# Reading the interface of a minibinder against HisIE

A phenylalanine in a loop is the only aromatic residue at this site on the bacterial histidine biosynthesis bifunctional protein HisIE. It shares the surface with a leucine, a valine, several polar residues and many glutamates.

Target sequence: MTTENKIASDIKLDFSKLNGLVPAVLQHAETKEVLMVGFMDEEAWEQTVETGLVTLFRRTLGRVQVKGEEDGKFVNVRRIVVDCDVDTVLLEVVPESPVCHYGYQSCFIKEILPKK

Starting binder, 74 residues: GLEEKAAIVEEIARRVAAGTLTTVELYYYLIELFIIKNALRKELKVTSGKDAERRREIIELADEARAATREALQ

A model of the two together, with the target as the first chain:
């Protein structure tokens, strides 16, 4: 079943809840592993939609940056899903290399178990 | 300048049409086309008349180049 007439550029995200940002969850399109969480301002969102390349607002840099632009290891977006409140995005991605800058497939590597 | 941006968009379109670009080169062109379009959209907020019309024309050319670039990536 195909969702007709919905493209990311037609959806108005709610940037008001996080000072102009929305969280962006990156999930591997095939394994469904959650790889990392980043943030997007409106420009990063528009650029991601238009280029098909993961583009994030880098809070430490105070600007938009295309993921992988420094070494050509771009992260291609296969599918975009917006949550029910339109304030968070899920990016299903096909990375050709590990997304974590420490070389891990996923940034979620430190396990903590809840207390019994 | 404005006509420099137009020349860049036209050159990208020609290179994409030639069919010789790598996937990485095509991705960099998608980024460059967005940067051009975004700059022109911001300028449109304070531009009128023929200057605004020219900017809209270049944005349309850049979107055509973007679509061709995406097609080449498939």
């Amino acid at each position: 079943m195909t969702t007709e007439n919905k493209i990311a550029s037609d959806i108005k995200l709610d940037f008001s809840k996080l000072n102009g940002l929305v969280p962006a969850v990156l999930q591997h399109a095939e394994t469904k592993e959650v790889l990392m969480v980043g943030f997007m301002d409106e420009e990063a969102w528009e650029q991601t939609v238009e280029t098909g390349l993961v583009t994030l607002f880098r809070r430490t840099l105070g600007r938009v940056q295309v993921k992988g632009e420094e070494d050509g290891k771009f992260v291609n977006v296969r599918r975009i899903v917006v949550d029910c409140d339109v304030d968070t995005v899920l990016l299903e991605v096909v990375p050709e290399s590990p997304v974590c800058h420490y070389g891990y497939q996923s940034c979620f590597i430190k396990e903590i178990l809840p207390k019994k | 300048g404005l006509e420099e941006k137009a020349a860049i968009v036209e050159e990208i379109a020609r290179r994409v049409a030639a069919g010789t670009l790598t996937t990485v080169e095509l991705y960099y062109y998608l980024i460059e086309l967005f940067i051009i379009k975004n700059a022109l959209r911001k300028e449109l907020k304070v531009t009128s008349g023929k200057d605004a019309e020219r900017r809209r024309e270049i944005i349309e050319l850049a979107d055509e180049a973007r679509a061709a670039t995406r097609e080449a990536l498939q």

All structures and outcomes here are computed rather than measured, with each effect judged by comparing predicted interfaces. Every mutant is built on and compared with the best design so far, called the reference. Changes are always made in the binder, and target residues are marked as such.

## Y27T and N38K

Q: On binder helix 2, Y27 rests against target L53 and F74, and N38 hydrogen-bonds to target E43. Is the Y27T, N38K mutant predicted to bind worse than the starting design?

A: Yes, it is worse. The model cannot place it reliably. Losing the ring or the hydrogen bond could be responsible.

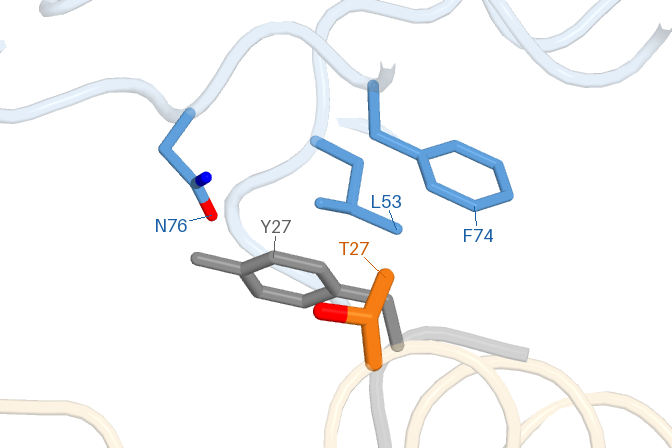
Y27T near target L53, F74 and N76, with the old side chain gray, the new one orange and target residues blue. Each close-up shows one of several predicted models, with close polar atoms joined by dashes; the text goes by what most predictions agree on, which may be fewer bonds.

## Y28V and I31V

Q: Also on helix 2, Y28 hydrogen-bonds to the backbone of target E69 and lies against target G72 and F74, while I31 meets target L53, V66 and F74. Does Y28V with I31V favour predicted binding or disfavour it?

A: It disfavours it, and no dependable pose emerges. Both side chains shrink, which may leave target F74 poorly covered.

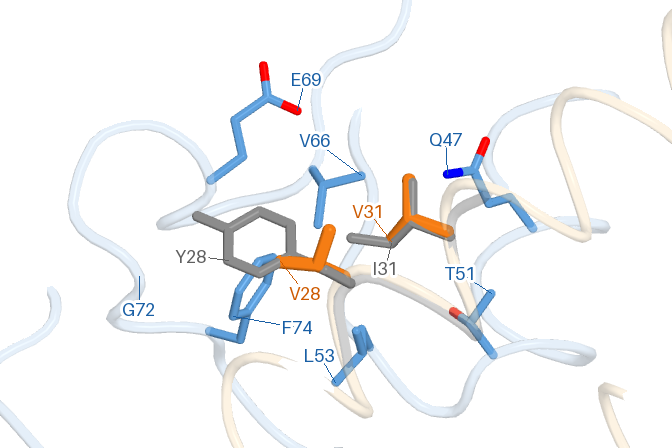
Y28V and I31V beside target L53, V66, E69, G72 and F74.

## F34T and R66K

Q: F34, on helix 2, lies across target E43, E46, Q47 and E50, while R66, on helix 3, grazes target E50. Which predicted bin fits F34T with R66K: stronger binder, weaker binder or no change?

A: Weaker binder. Its placement is uncertain, but threonine is probably too small to cover the target helix as the ring does.

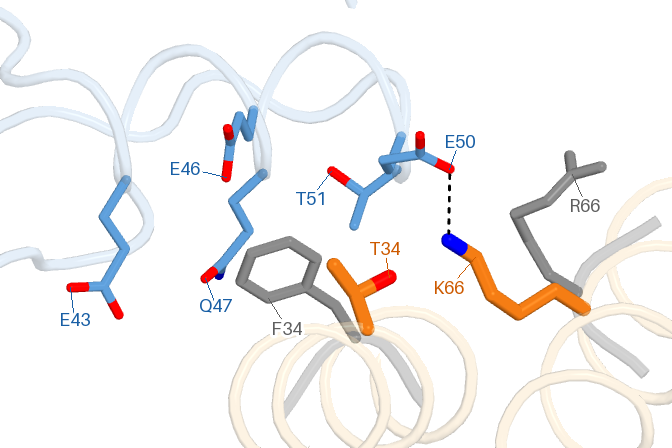
F34T and R66K with target E43, E46, Q47, E50 and T51.

## K42R and R70K

Q: K42, on helix 2, brushes target E43, and R70, on helix 3, hydrogen-bonds to the backbone of target T51. Is the K42R, R70K mutant expected to bind worse than the reference?

A: No, it is about equivalent, and the starting design stays. R42 finds no lasting partner, and K70 leans on target T51 without the hydrogen bond, which suggests that bond is dispensable here.

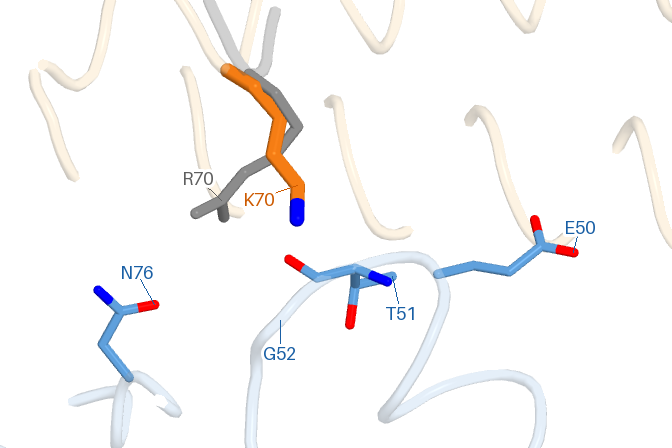
R70K near target E50, T51 and G52.

## I35R

Q: I35, on helix 2, has no consistent contact with the target. Does I35R favour modelled binding or disfavour it?

A: It favours it, and this mutant becomes the reference. R35 forms a salt bridge with target E69, a likely source of the gain, since a long, positive side chain can reach a carboxylate that isoleucine cannot use. Nearby, binder N38 now nestles against target E43, and binder K42 forms a salt bridge with that same glutamate.

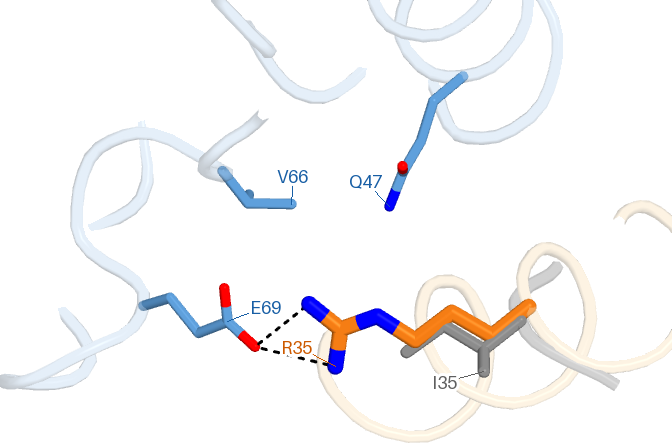
I35R with target Q47, V66 and E69.

## Y27K and I31V

Q: Y27 covers target L53 and F74, and I31 touches both of those and target V66. Where does the prediction put Y27K with I31V: stronger binder, weaker binder or no change?

A: Stronger binder, by a wide margin, and both changes join I35R in the reference. K27 keeps the tyrosine's contacts and adds a hydrogen bond to target N76 and a salt bridge with target E96. V31 retains only target V66. Binder R41 switches its salt bridge from target E50 to E46, binder R70 settles against target T51, and binder D63 comes near the like-charged target E50.

Lysine plausibly does two jobs, packing with its carbon chain and pairing with its charged tip, although neither change is tested alone.

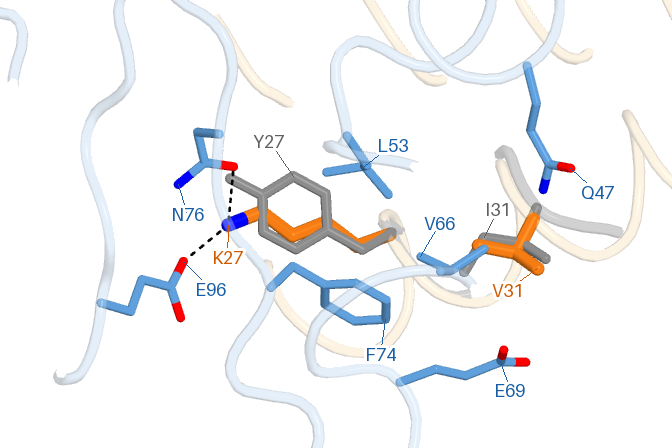
Y27K and I31V among target L53, V66, F74, N76 and E96.

## L30A and F34Y

Q: L30, on helix 2, sits against target T51, and F34 spans target E43, E46, Q47 and E50. Is the L30A, F34Y mutant predicted to bind worse than the reference?

A: Yes, far worse. A30 hardly reaches target T51, and Y34 trades target E43 and E46 for that threonine. Binder R41 loses its bridge to target E46, and helix 3 rearranges its contacts. Lost leucine packing, a poorly accommodated hydroxyl or both may be the cause.

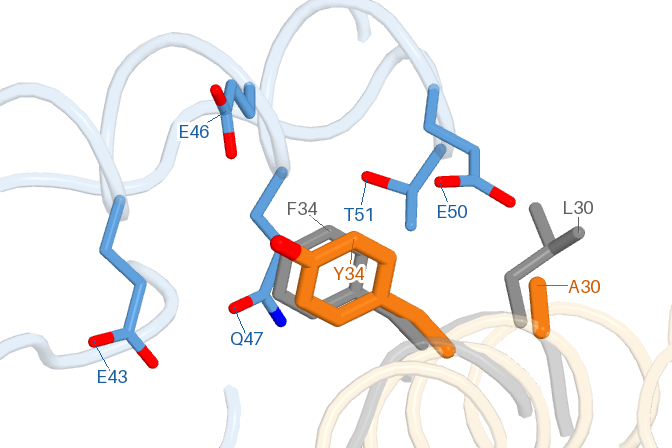
L30A and F34Y with target E43, E46, Q47, E50 and T51.

## K27G and F34V

Q: K27 engages target L53, F74, N76 and E96, while F34 lies along the target helix from E43 to E50. Does K27G with F34V favour computed binding or disfavour it?

A: It strongly disfavours it. G27 keeps only faint contact with target L53 and F74, and V34 meets target Q47, E50 and T51. Binder N38, R41 and K42 lose their polar links to target E43 and E46, so the interface appears to loosen at both ends.

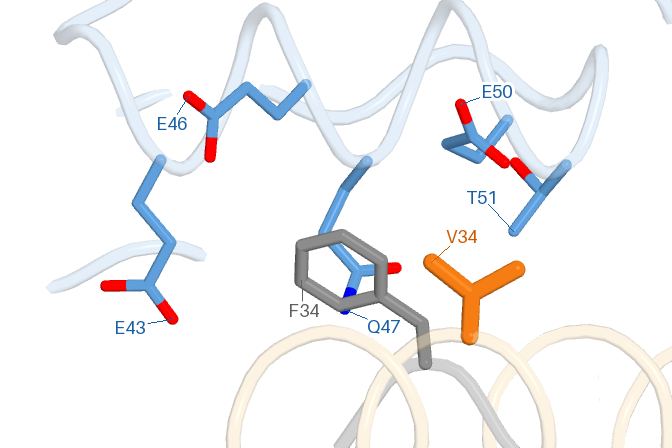
F34V beside target E43, E46, Q47, E50 and T51.

## R35H and R41Y

Q: On helix 2, R35 pairs with target E69 and R41 with target E46. Is R35H with R41Y modelled as a stronger binder, a weaker binder or no change?

A: A much weaker binder. H35 only skims target Q47, Y41 holds no contact, and binder K42 loses its bridge to target E43. Replacing two positive side chains with largely neutral rings probably suits this acidic surface poorly.

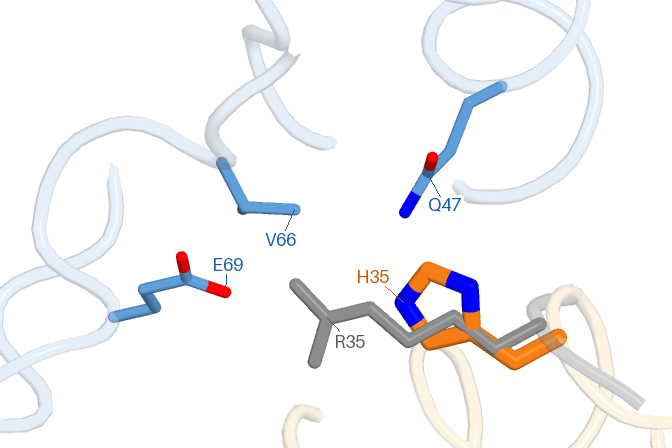
R35H near target Q47, V66 and E69.

## V31R and R66Y

Q: Binder V31 touches target V66, and binder R66 rests on target E50. Is the V31R, R66Y mutant expected to bind worse than the reference?

A: Yes, much worse, with no trustworthy pose to inspect. One reasonable guess is that arginine brings too much bulk and charge into a hydrophobic patch, though the tyrosine may also contribute.

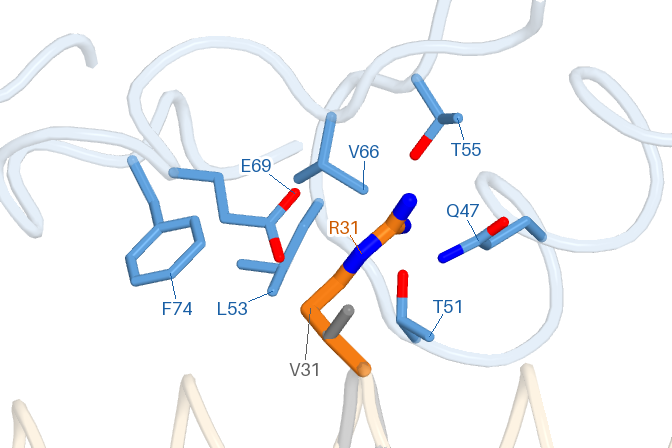
V31R, laid onto the earlier design's pose, among target T51, L53, V66, E69 and F74.

## F34L and R41K

Q: F34 covers target E43, E46, Q47 and E50, and R41 bridges to target E46. Does F34L with R41K favour predicted binding or disfavour it?

A: It disfavours it heavily, and the binder's position becomes uncertain. Hydrophobicity and charge are both preserved, so the flat ring or the arginine's reach may be what matters.

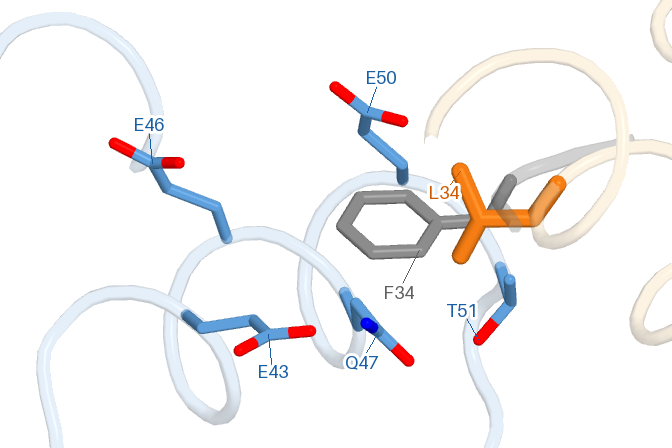
F34L with target E43, E46, Q47, E50 and T51.

## R35K and R66K

Q: R35 forms a salt bridge with target E69, and R66 lies against target E50. Which predicted bin takes R35K with R66K: stronger binder, weaker binder or no change?

A: Weaker binder. K35 has no stable partner and K66 scarcely meets target E50, although binder R41 gains a bridge to that glutamate. Lysine at position 35 may be too short to hold target E69.

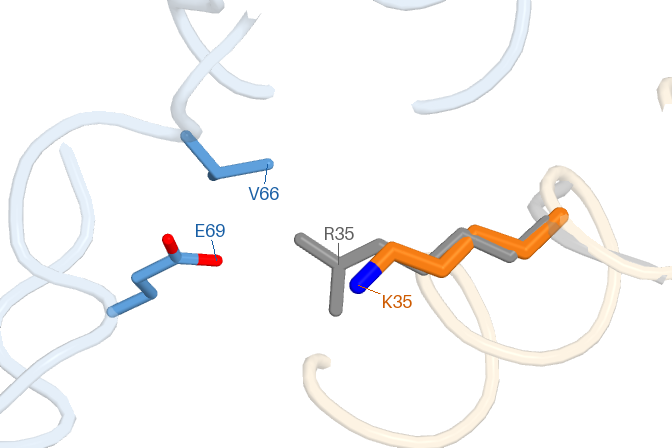
R35K beside target V66 and E69.

## L30N and R41N

Q: L30 presses on target T51, and R41 pairs with target E46. Is the L30N, R41N mutant computed to bind worse than the reference?

A: Yes, far worse. N30 still touches target T51 and even hydrogen-bonds to its backbone, but N41 is disengaged. Binder K37 loses its bridge to target E50, and binder F34 shifts from target E43 toward T51. The new hydrogen bond apparently cannot offset these losses.

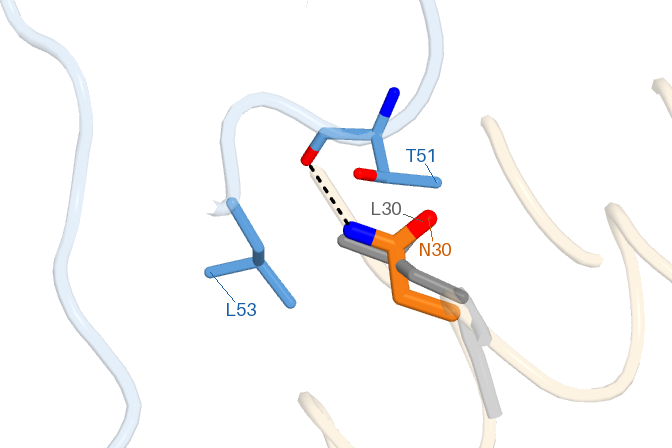
L30N near target T51 and L53.

## K27R and R66K

Q: K27 lies over target L53 and F74 and bonds to target N76 and E96, while R66 contacts target E50. Does K27R with R66K favour modelled binding or disfavour it?

A: It disfavours it. R27 keeps the packing and the salt bridge but loses the hydrogen bond to target N76, while binder K66 and R41 gain bridges to target E50. Lysine's compact tip may fit position 27 better, though R66K could share the blame.

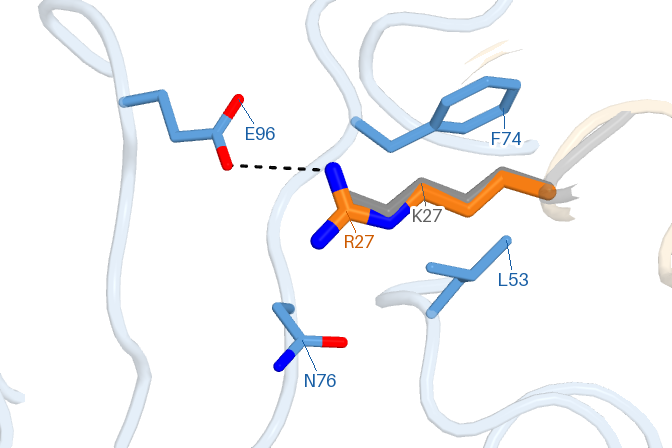
K27R with target L53, F74, N76 and E96.

## K27R and V31A

Q: K27 reaches target L53, F74, N76 and E96, and V31 meets target V66. Is K27R with V31A predicted to be a stronger binder, a weaker binder or no change?

A: A far weaker binder, which the model cannot position with confidence. The previous mutant also carries K27R and suffers less, hinting that alanine leaves too little side chain at position 31.

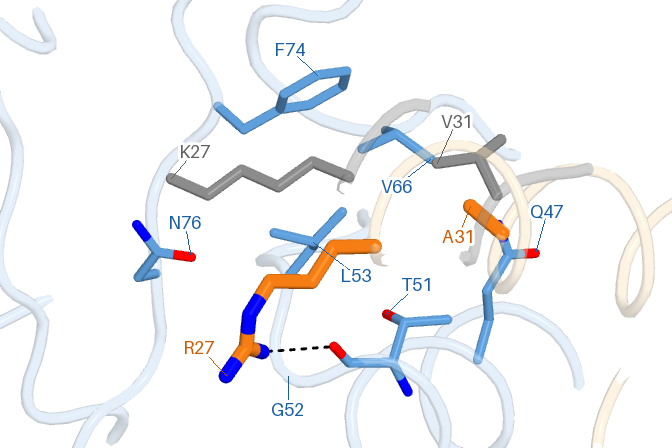
K27R and V31A among target T51, L53, V66, F74 and N76.

## V31L and R70H

Q: V31 touches only target V66, while R70 hydrogen-bonds to the backbone of target E50 and rests on target T51. Is the V31L, R70H mutant expected to bind worse than the reference?

A: No, it is better, and both changes enter the reference. L31 contacts target T51, L53, V66, E69 and F74, while H70 keeps the arginine's contacts. Fuller packing by leucine is the likelier explanation, but the two changes are not separated.

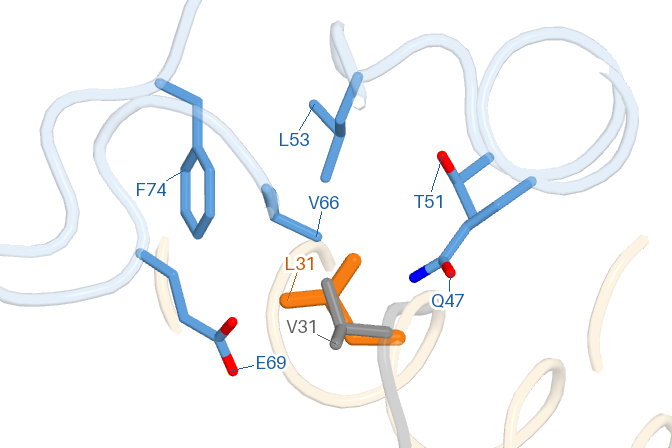
V31L among target T51, L53, V66, E69 and F74.

## A7R and A39Q

Q: Neither A7, on helix 1, nor A39, on helix 2, stays in touch with the target. Does A7R with A39Q favour predicted binding or disfavour it?

A: Neither, it seems, and the reference stands. The new side chains also find no partner, suggesting that extra positive charge does little unless it reaches the target.

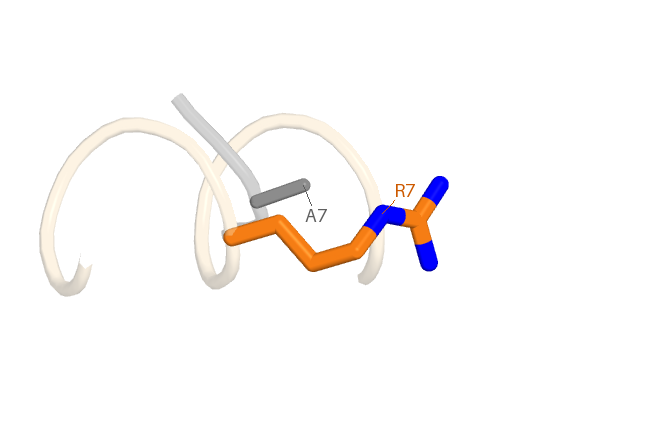
A7R, with no target residue close enough to draw.

## T22S

Q: T22 sits in a binder loop without any lasting target contact. Which predicted bin suits T22S: stronger binder, weaker binder or no change?

A: Essentially no change, so it is not kept. S22 is likewise uninvolved, and the missing methyl group presumably matters little to the interface.

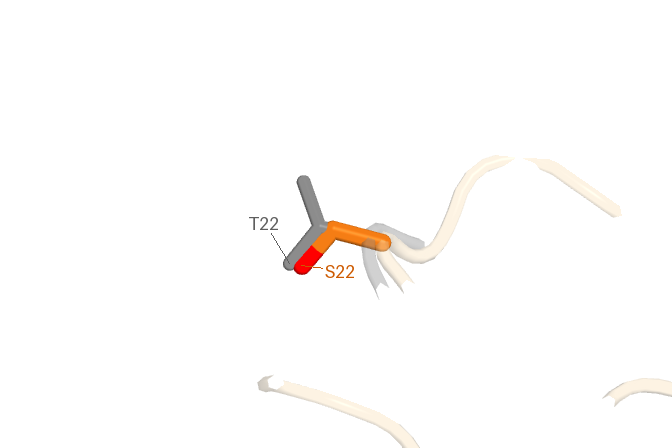
T22S, with no target residue near enough to show.

## What this target wants from a binder

The best design overall carries Y27K, I31L, I35R and R70H relative to the start, and is predicted to bind far better, with a confidently modelled interface.

Its sequence: GLEEKAAIVEEIARRVAAGTLTTVELKYYLLELFRIKNALRKELKVTSGKDAERRREIIELADEARAATHEALQ

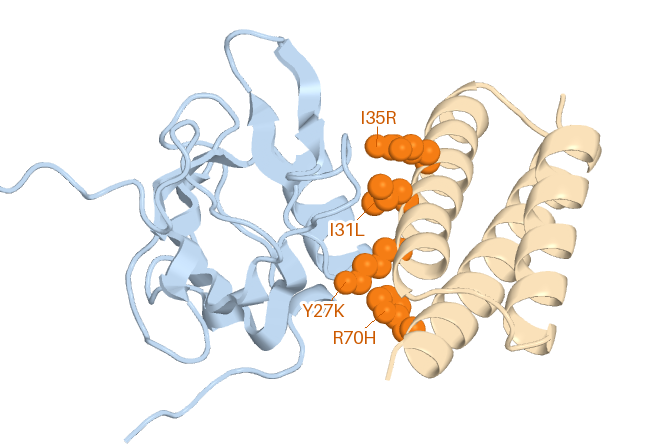
The whole final complex, with the target pale blue, the binder pale orange and side chains that differ from the start as orange spheres.

The predictions favour an interface carried by binder helix 2, with close packing around target L53, V66 and F74 and positive side chains aimed at the glutamates. They prefer lysine at position 27, reaching target N76 and E96, and a hydrophobic residue at 31, with leucine packing most fully. They also favour keeping Y28 against the target loop from E69 to F74, L30 on target T51 and F34 across the target helix.

Among the polar contacts, arginine at 35, paired with target E69, has the cleanest support, because the other preferences rest on paired changes. In the best design, binder K37, R41 and K42 bridge to target E50, E46 and E43 respectively, and binder N38 hydrogen-bonds to target E43. From helix 3, binder R66 pairs with target E50, while position 70 appears tolerant of several side chains.

The predictions argue against small residues at 27, 28 or 30, alanine or arginine at 31, any tested replacement of F34, and giving up R35 or R41. Even swaps between lysine and arginine deserve caution at the interface, where reach and shape seem to matter alongside charge.